Biochemist: An arginine on the target, the ribonuclease VapC from Bacillota, reaches into a salt bridge with our starting nanobody. Both chains are numbered sequentially, without antibody numbering.

Target: MVMLDTNILVYAIRHPGDAINDVLAEHVANDICISSITYGELEYGVCKSSNPEQNRQALRQMLSGIPILDFDWRAAEHFGDIFADLERRDQRIGERDMLIAAHARSLGYTLVTNNTREFSRVDGLIVVDWLKRE

Starting nanobody: QVQLQESGGGLVQAGGSLRLSCAASGSISSINAMGWYRQAPGKQRELVAVIFFGYIDYADSVKGRFTISRDNAKNTVYLQMDSLRPEDTAVYYCNARNIFRPRDNYWGQGTQVTVSS

Predicted structure:
Amino acid sequence: MVMLDTNILVYAIRHPGDAINDVLAEHVANDICISSITYGELEYGVCKSSNPEQNRQALRQMLSGIPILDFDWRAAEHFGDIFADLERRDQRIGERDMLIAAHARSLGYTLVTNNTREFSRVDGLIVVDWLKRE
Amino acid sequence: QVQLQESGGGLVQAGGSLRLSCAASGSISSINAMGWYRQAPGKQRELVAVIFFGYIDYADSVKGRFTISRDNAKNTVYLQMDSLRPEDTAVYYCNARNIFRPRDNYWGQGTQVTVSS
Repeated sequence: MVMLDTNILVYAIRHPGDAINDVLAEHVANDICISSITYGELEYGVCKSSNPEQNRQALRQMLSGIPILDFDWRAAEHFGDIFADLERRDQRIGERDMLIAAHARSLGYTLVTNNTREFSRVDGLIVVDWLKRE
Repeated sequence: QVQLQESGGGLVQAGGSLRLSCAASGSISSINAMGWYRQAPGKQRELVAVIFFGYIDYADSVKGRFTISRDNAKNTVYLQMDSLRPEDTAVYYCNARNIFRPRDNYWGQGTQVTVSS
């Protein structure tokens, strides 16, 4: 099971016909999940839309084959550890990125993202970039 | 199959405005992303704007000048283009697809937008 960062979904949305869409199709319903933090970023877009109820239903329907995992207290423990460690090393990353990293690490899941530079700073997190896989 | 009908292109002077429309018809139930892409002569096709449910994204070159919107009842996406520049001259293509199903990726025939200085 791998966890998708929001940026991979955004890239797939921006680039029709890109190989990333084939990779996503191969993994849907079996191997991929998203954090509730990532869902919140998508829901922000829904809330800004002219028809939030219709768009929310459509988003939920599209994600029906992709588990949305709740950010729980164990993920929160990992967040505290990641935040303290990065602050000590003066290598802070964005707070939402730390939440997503904490969530993936707490589950032992690989994080799929194109932001490998920042996420690679998190000890104990396996990061892959499906845009650069060859 | 999905058919896309673009309209609204034409010739306009720099600083002017145009509004593009793209109406989708056919087997549209699986479509979750619609957008506009453009191709100038000798260049690769590039993103202009995309809408994925409530999520909207723009190319940096058009932010603040172009606005994408969608009328779900008509299955029509619009591109309002303001403060047009000669650099915006291109064929504008509508795209409709499902980001998780590569076979559900459809393009319009394109509409020419020409911005004179």

What kind of evidence do we have?

Structural biologist: Structures and outcomes alike are computed, with each verdict resting on a predicted interface rather than an experiment.

Biochemist: Take D57→E in CDR2. The binder's D57 forms that salt bridge, with target R14.

Structural biologist: The predicted loss is large, and the mutant has no reliable binding pose. Glutamate keeps the charge, so its extra length may be awkward in this design.

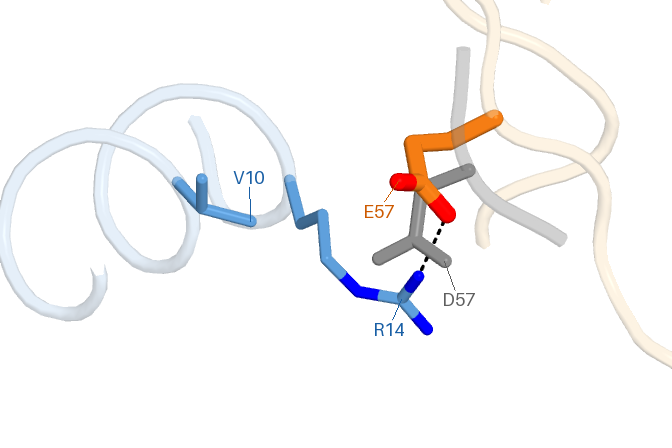
D57→E near target V10 and R14, with the old side chain gray, the new one orange and target residues blue. Dashes in these pictures mark polar contacts in a single prediction; the text counts only contacts that most of the models share.

Biochemist: What about Y55→N, where the binder's tyrosine lies against target V10 and I13?

Structural biologist: Predicted affinity increases, making this the best design so far. The asparagine hydrogen-bonds to the backbone of target L42 and touches G45. A short polar side chain seems to suit that backbone better than a ring suits its old neighbors.

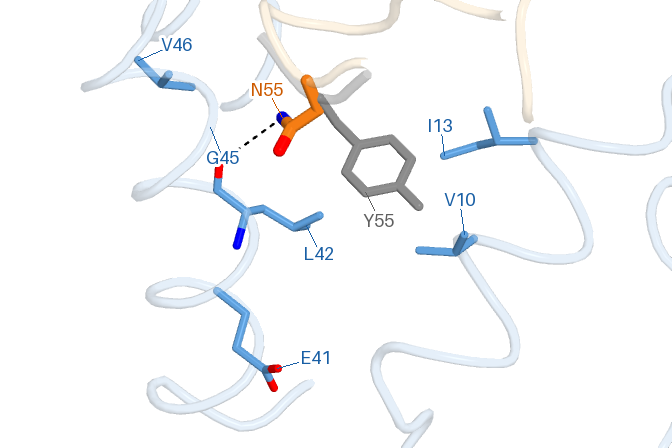
Y55→N among target V10, I13, E41, L42, G45 and V46.

Biochemist: The binder's F52 rests on target I13. How does F52→L fare?

Structural biologist: It is far inferior by the score, with no dependable pose. Leucine is also hydrophobic, so the ring's size or flat shape probably matters.

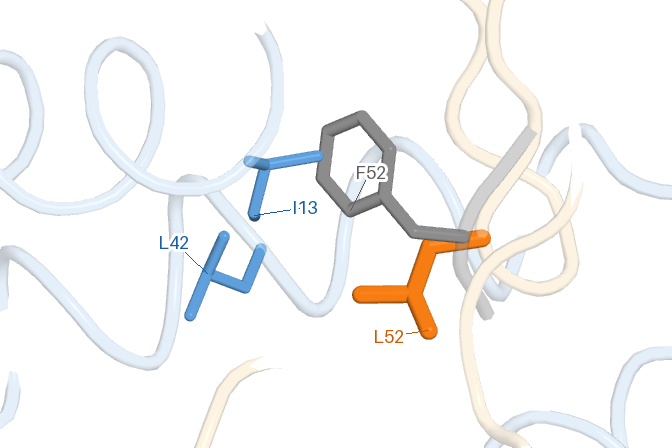
F52→L laid onto the earlier design's pose, with target I13 and L42.

Biochemist: And N55→K, replacing the binder's asparagine beside target L42 and G45?

Structural biologist: Predicted affinity decreases sharply, and the placement becomes uncertain. A long, charged lysine presumably cannot reproduce the short hydrogen bond.

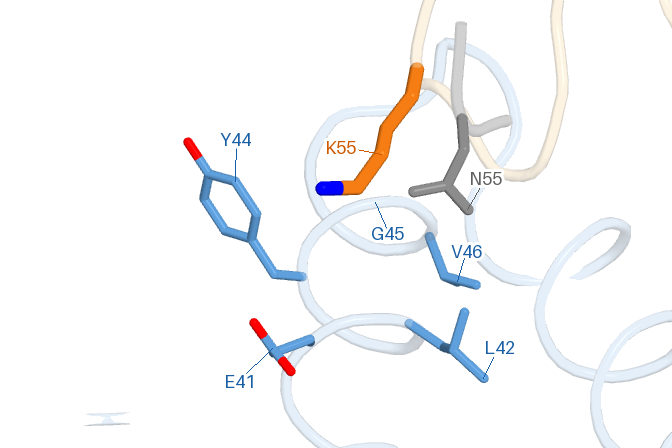
N55→K near target E41, L42, Y44, G45 and V46.

Biochemist: Suppose the binder's partner for target R14 changes by D57→Q.

Structural biologist: That brings a large predicted loss and no trustworthy pose. Glutamine removes the charge and adds length. Since glutamate also fares badly, I can't blame charge alone.

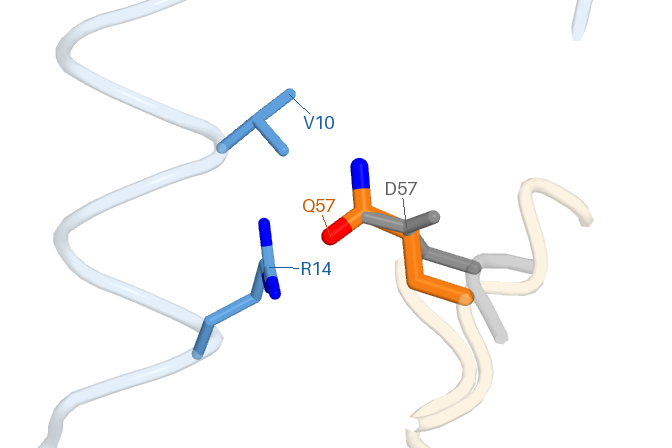
D57→Q beside target V10 and R14.

Biochemist: Consider N55→Y together with N105→T. The binder's N55 bonds to target L42, while its N105, in CDR3, grazes target P16 and G17.

Structural biologist: The pair is far inferior by the score, and no pose is convincing. Tyrosine alone would restore the starting design, which is weaker in prediction but has a defined interface, so threonine may add to the damage.

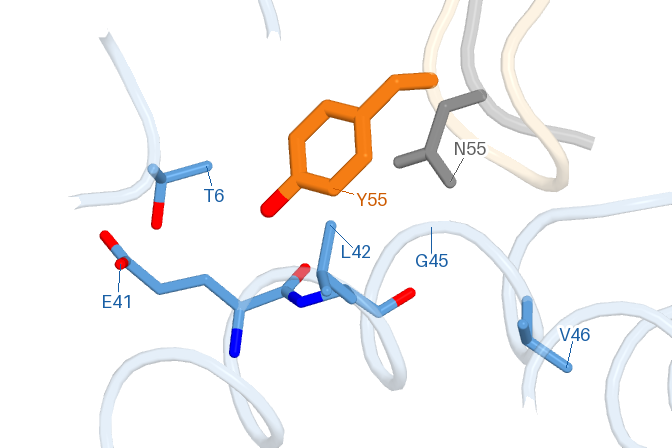
N55→Y with target T6, E41, L42, G45 and V46.

Biochemist: What does N105→A do by itself, at that light contact with target P16 and G17?

Structural biologist: Predicted affinity decreases steeply, leaving the pose unresolved. So faint a contact doesn't explain it. The asparagine might help shape CDR3.

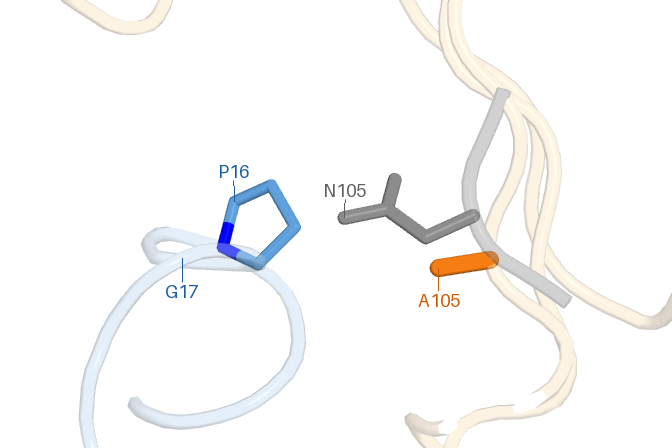
N105→A beside target P16 and G17.

Biochemist: The backbone of binder G54 hydrogen-bonds to the target's own N55. What follows from G54→L?

Structural biologist: A large predicted loss. The nanobody sits differently, and the leucine finds no consistent target contact. Glycine may permit a turn or close approach that leucine prevents.

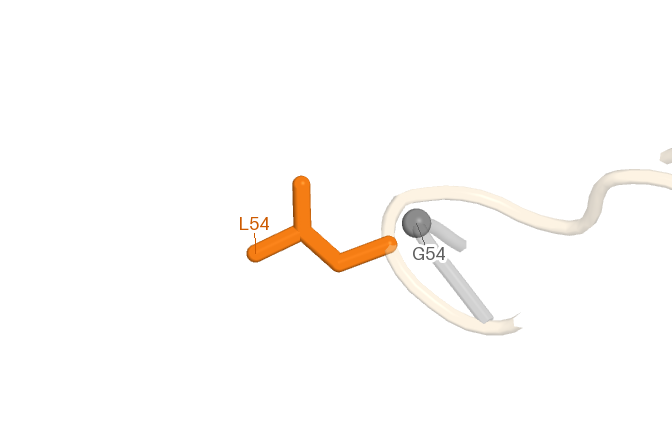
G54→L with the old binder laid onto the new pose, and no target residue near enough to draw.

Biochemist: Next door is F53→A. That binder ring touches target A58, L59 and M62.

Structural biologist: The predicted gain is large, and this becomes the best design so far. Alanine still touches A58 and L59. Binder F52 now reaches target M62, and binder R97 reaches target I13. I infer that the ring crowds this helix, and that trimming it lets other residues settle in.

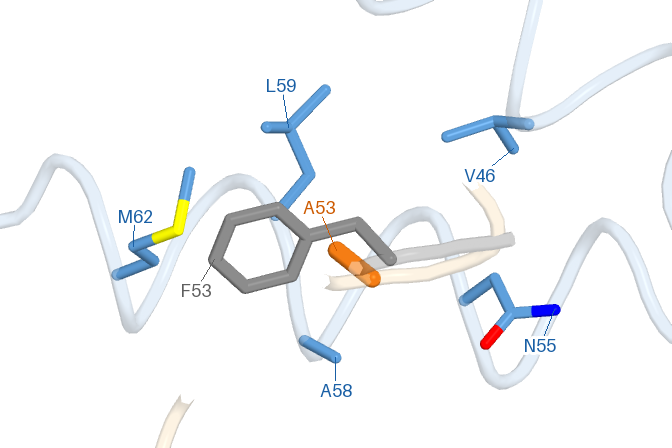
F53→A among target V46, N55, A58, L59 and M62.

Biochemist: How about R97→K with I99→E in CDR3? Binder R97 hydrogen-bonds to target N21 and the backbone of A12 and I13, and leans on I13 and P16. Binder I99 touches target I13 and M62.

Structural biologist: Together they are far inferior by the score, without a credible pose. Lysine may lose hydrogen bonds, and glutamate would put charge against hydrophobic residues, but their effects can't be separated.

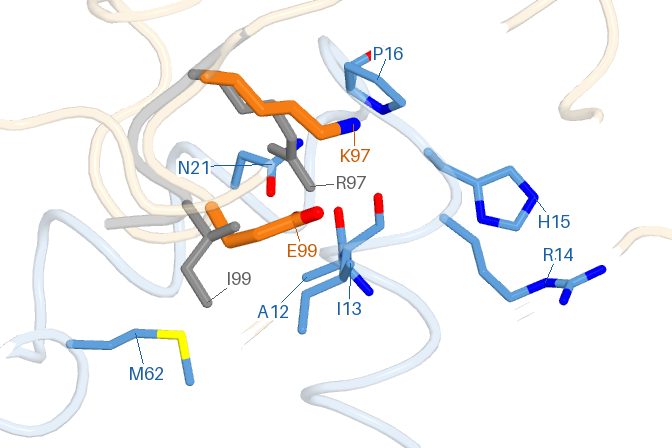
R97→K and I99→E laid onto the earlier design's pose, with target A12, I13, R14, H15, P16, N21 and M62.

Biochemist: Binder V50 also sits against target I13. What happens with V50→A?

Structural biologist: Predicted affinity decreases. Alanine only brushes I13, binder Y37 loses its hydrogen bond to the target's R14 backbone, and binder I99 leaves target M62. Valine probably fills space that steadies the interface.

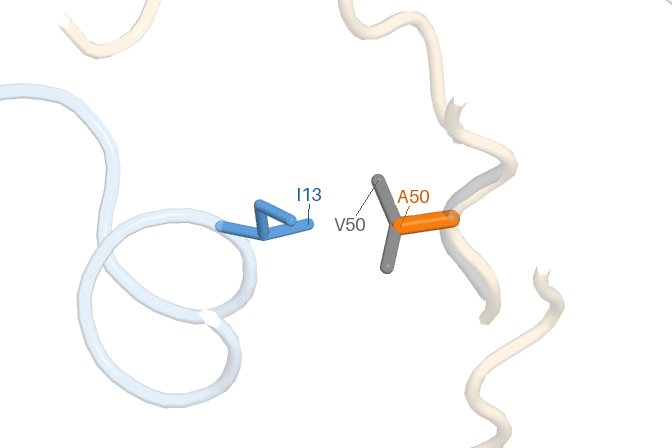
V50→A beside target I13.

Biochemist: Now N32→Q with R97→H. Binder N32, in CDR1, touches target M62, and R97 has those bonds to target A12, I13 and N21.

Structural biologist: This mutant is superior by the score and carries forward as the best design so far. Glutamine keeps the M62 contact. Histidine stays against I13 and P16, hydrogen-bonding only to the I13 backbone. Binder A33 gains target I13 and binder I99 gains A12 and L24, while binder F100 loses L9 and M62. Better packing may outweigh the lost bonds, though neither replacement can be credited alone.

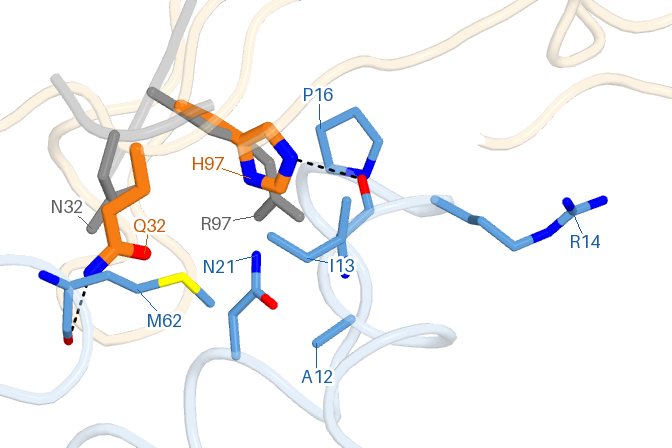
R97→H and N32→Q with target A12, I13, R14, P16, N21 and M62.

Biochemist: And Y58→F, where the binder's tyrosine just skims target R14?

Structural biologist: Predicted affinity is essentially unchanged, so tyrosine stays. Phenylalanine skims R14 too, suggesting the hydroxyl contributes little.

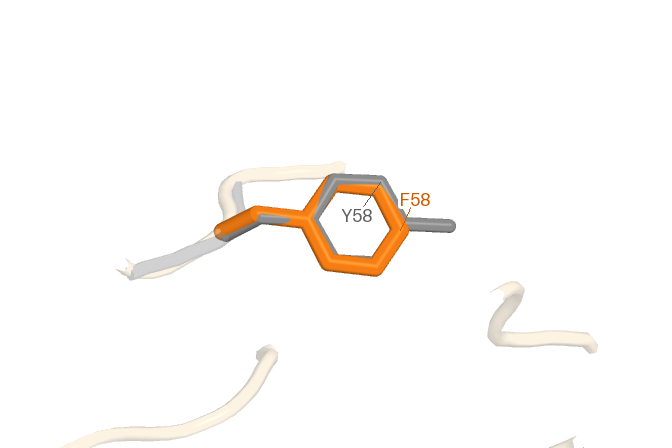
Y58→F, with no target residue near enough to draw.

Biochemist: What of Q32→Y, at the binder's contact with target M62?

Structural biologist: It gives a predicted loss. Tyrosine makes no lasting target contact, although binder I31 picks up target Q61 and M62. The ring may be too bulky to sit where either amide does.

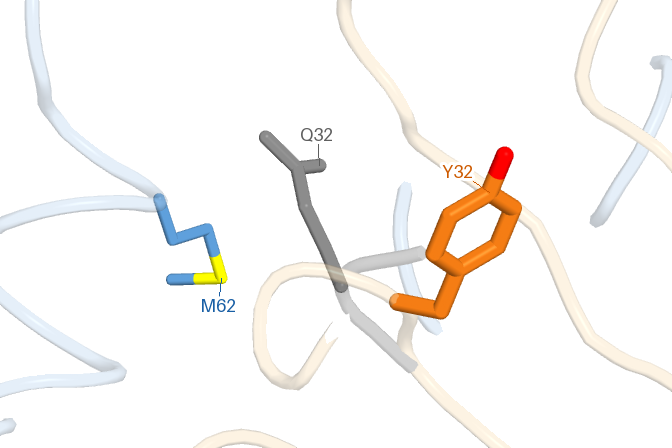
Q32→Y near target M62.

Biochemist: Take D57→E on the best design so far, where binder D57 still pairs with target R14.

Structural biologist: This time the score is about level, and aspartate stays. Glutamate keeps the salt bridge and touches target V10, while binder S29 gains a backbone hydrogen bond to target Q61. The intervening replacements may let the interface absorb extra length, so the earlier loss appears to depend on context.

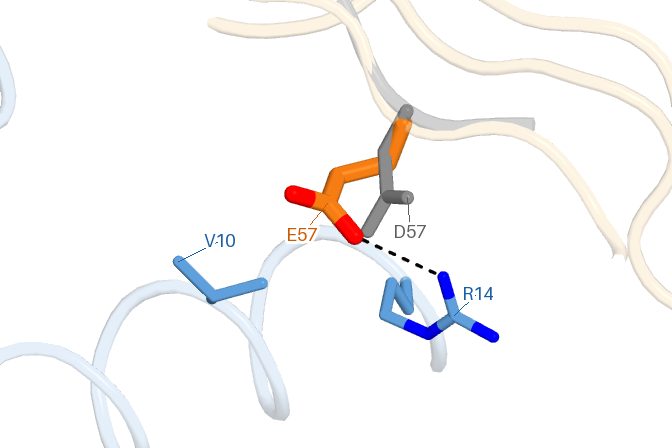
D57→E with target V10 and R14.

Biochemist: Which design is best overall?

Structural biologist: The one carrying N32→Q, F53→A, Y55→N and R97→H. It is far superior to the start by the score, and its interface is confidently predicted.

Final nanobody: QVQLQESGGGLVQAGGSLRLSCAASGSISSIQAMGWYRQAPGKQRELVAVIFAGNIDYADSVKGRFTISRDNAKNTVYLQMDSLRPEDTAVYYCNAHNIFRPRDNYWGQGTQVTVSS

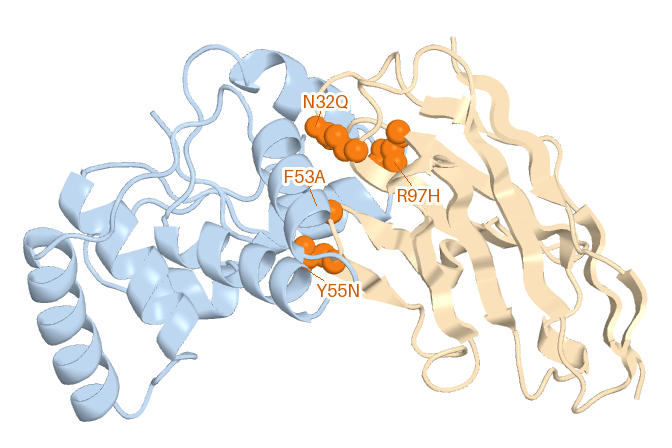
The final complex, with the target pale blue, the binder pale orange and side chains that differ from the start as orange spheres.

Biochemist: So what does this target want from a binder?

Structural biologist: The predictions favor hydrophobic cover for target I13 from binder V50, F52 and I99, and an acid at binder 57 for target R14, with aspartate the safer choice. Along the target's helices, they favor a small side chain at binder 53, glycine at 54, and asparagine at 55 for the backbone of target L42. Binder Q32 and H97 are favored as a pair, meeting target M62 and I13 respectively. Target P16 is surrounded by binder Y37, N95, H97, N105 and W107, while binder F100 covers target L24, V28 and I66, though several of these positions are untested.

The predictions argue against shrinking binder 50 or 52, replacing N105, putting rings at 32 or 53, adding bulk at 54 or 55, and combining K97 with E99.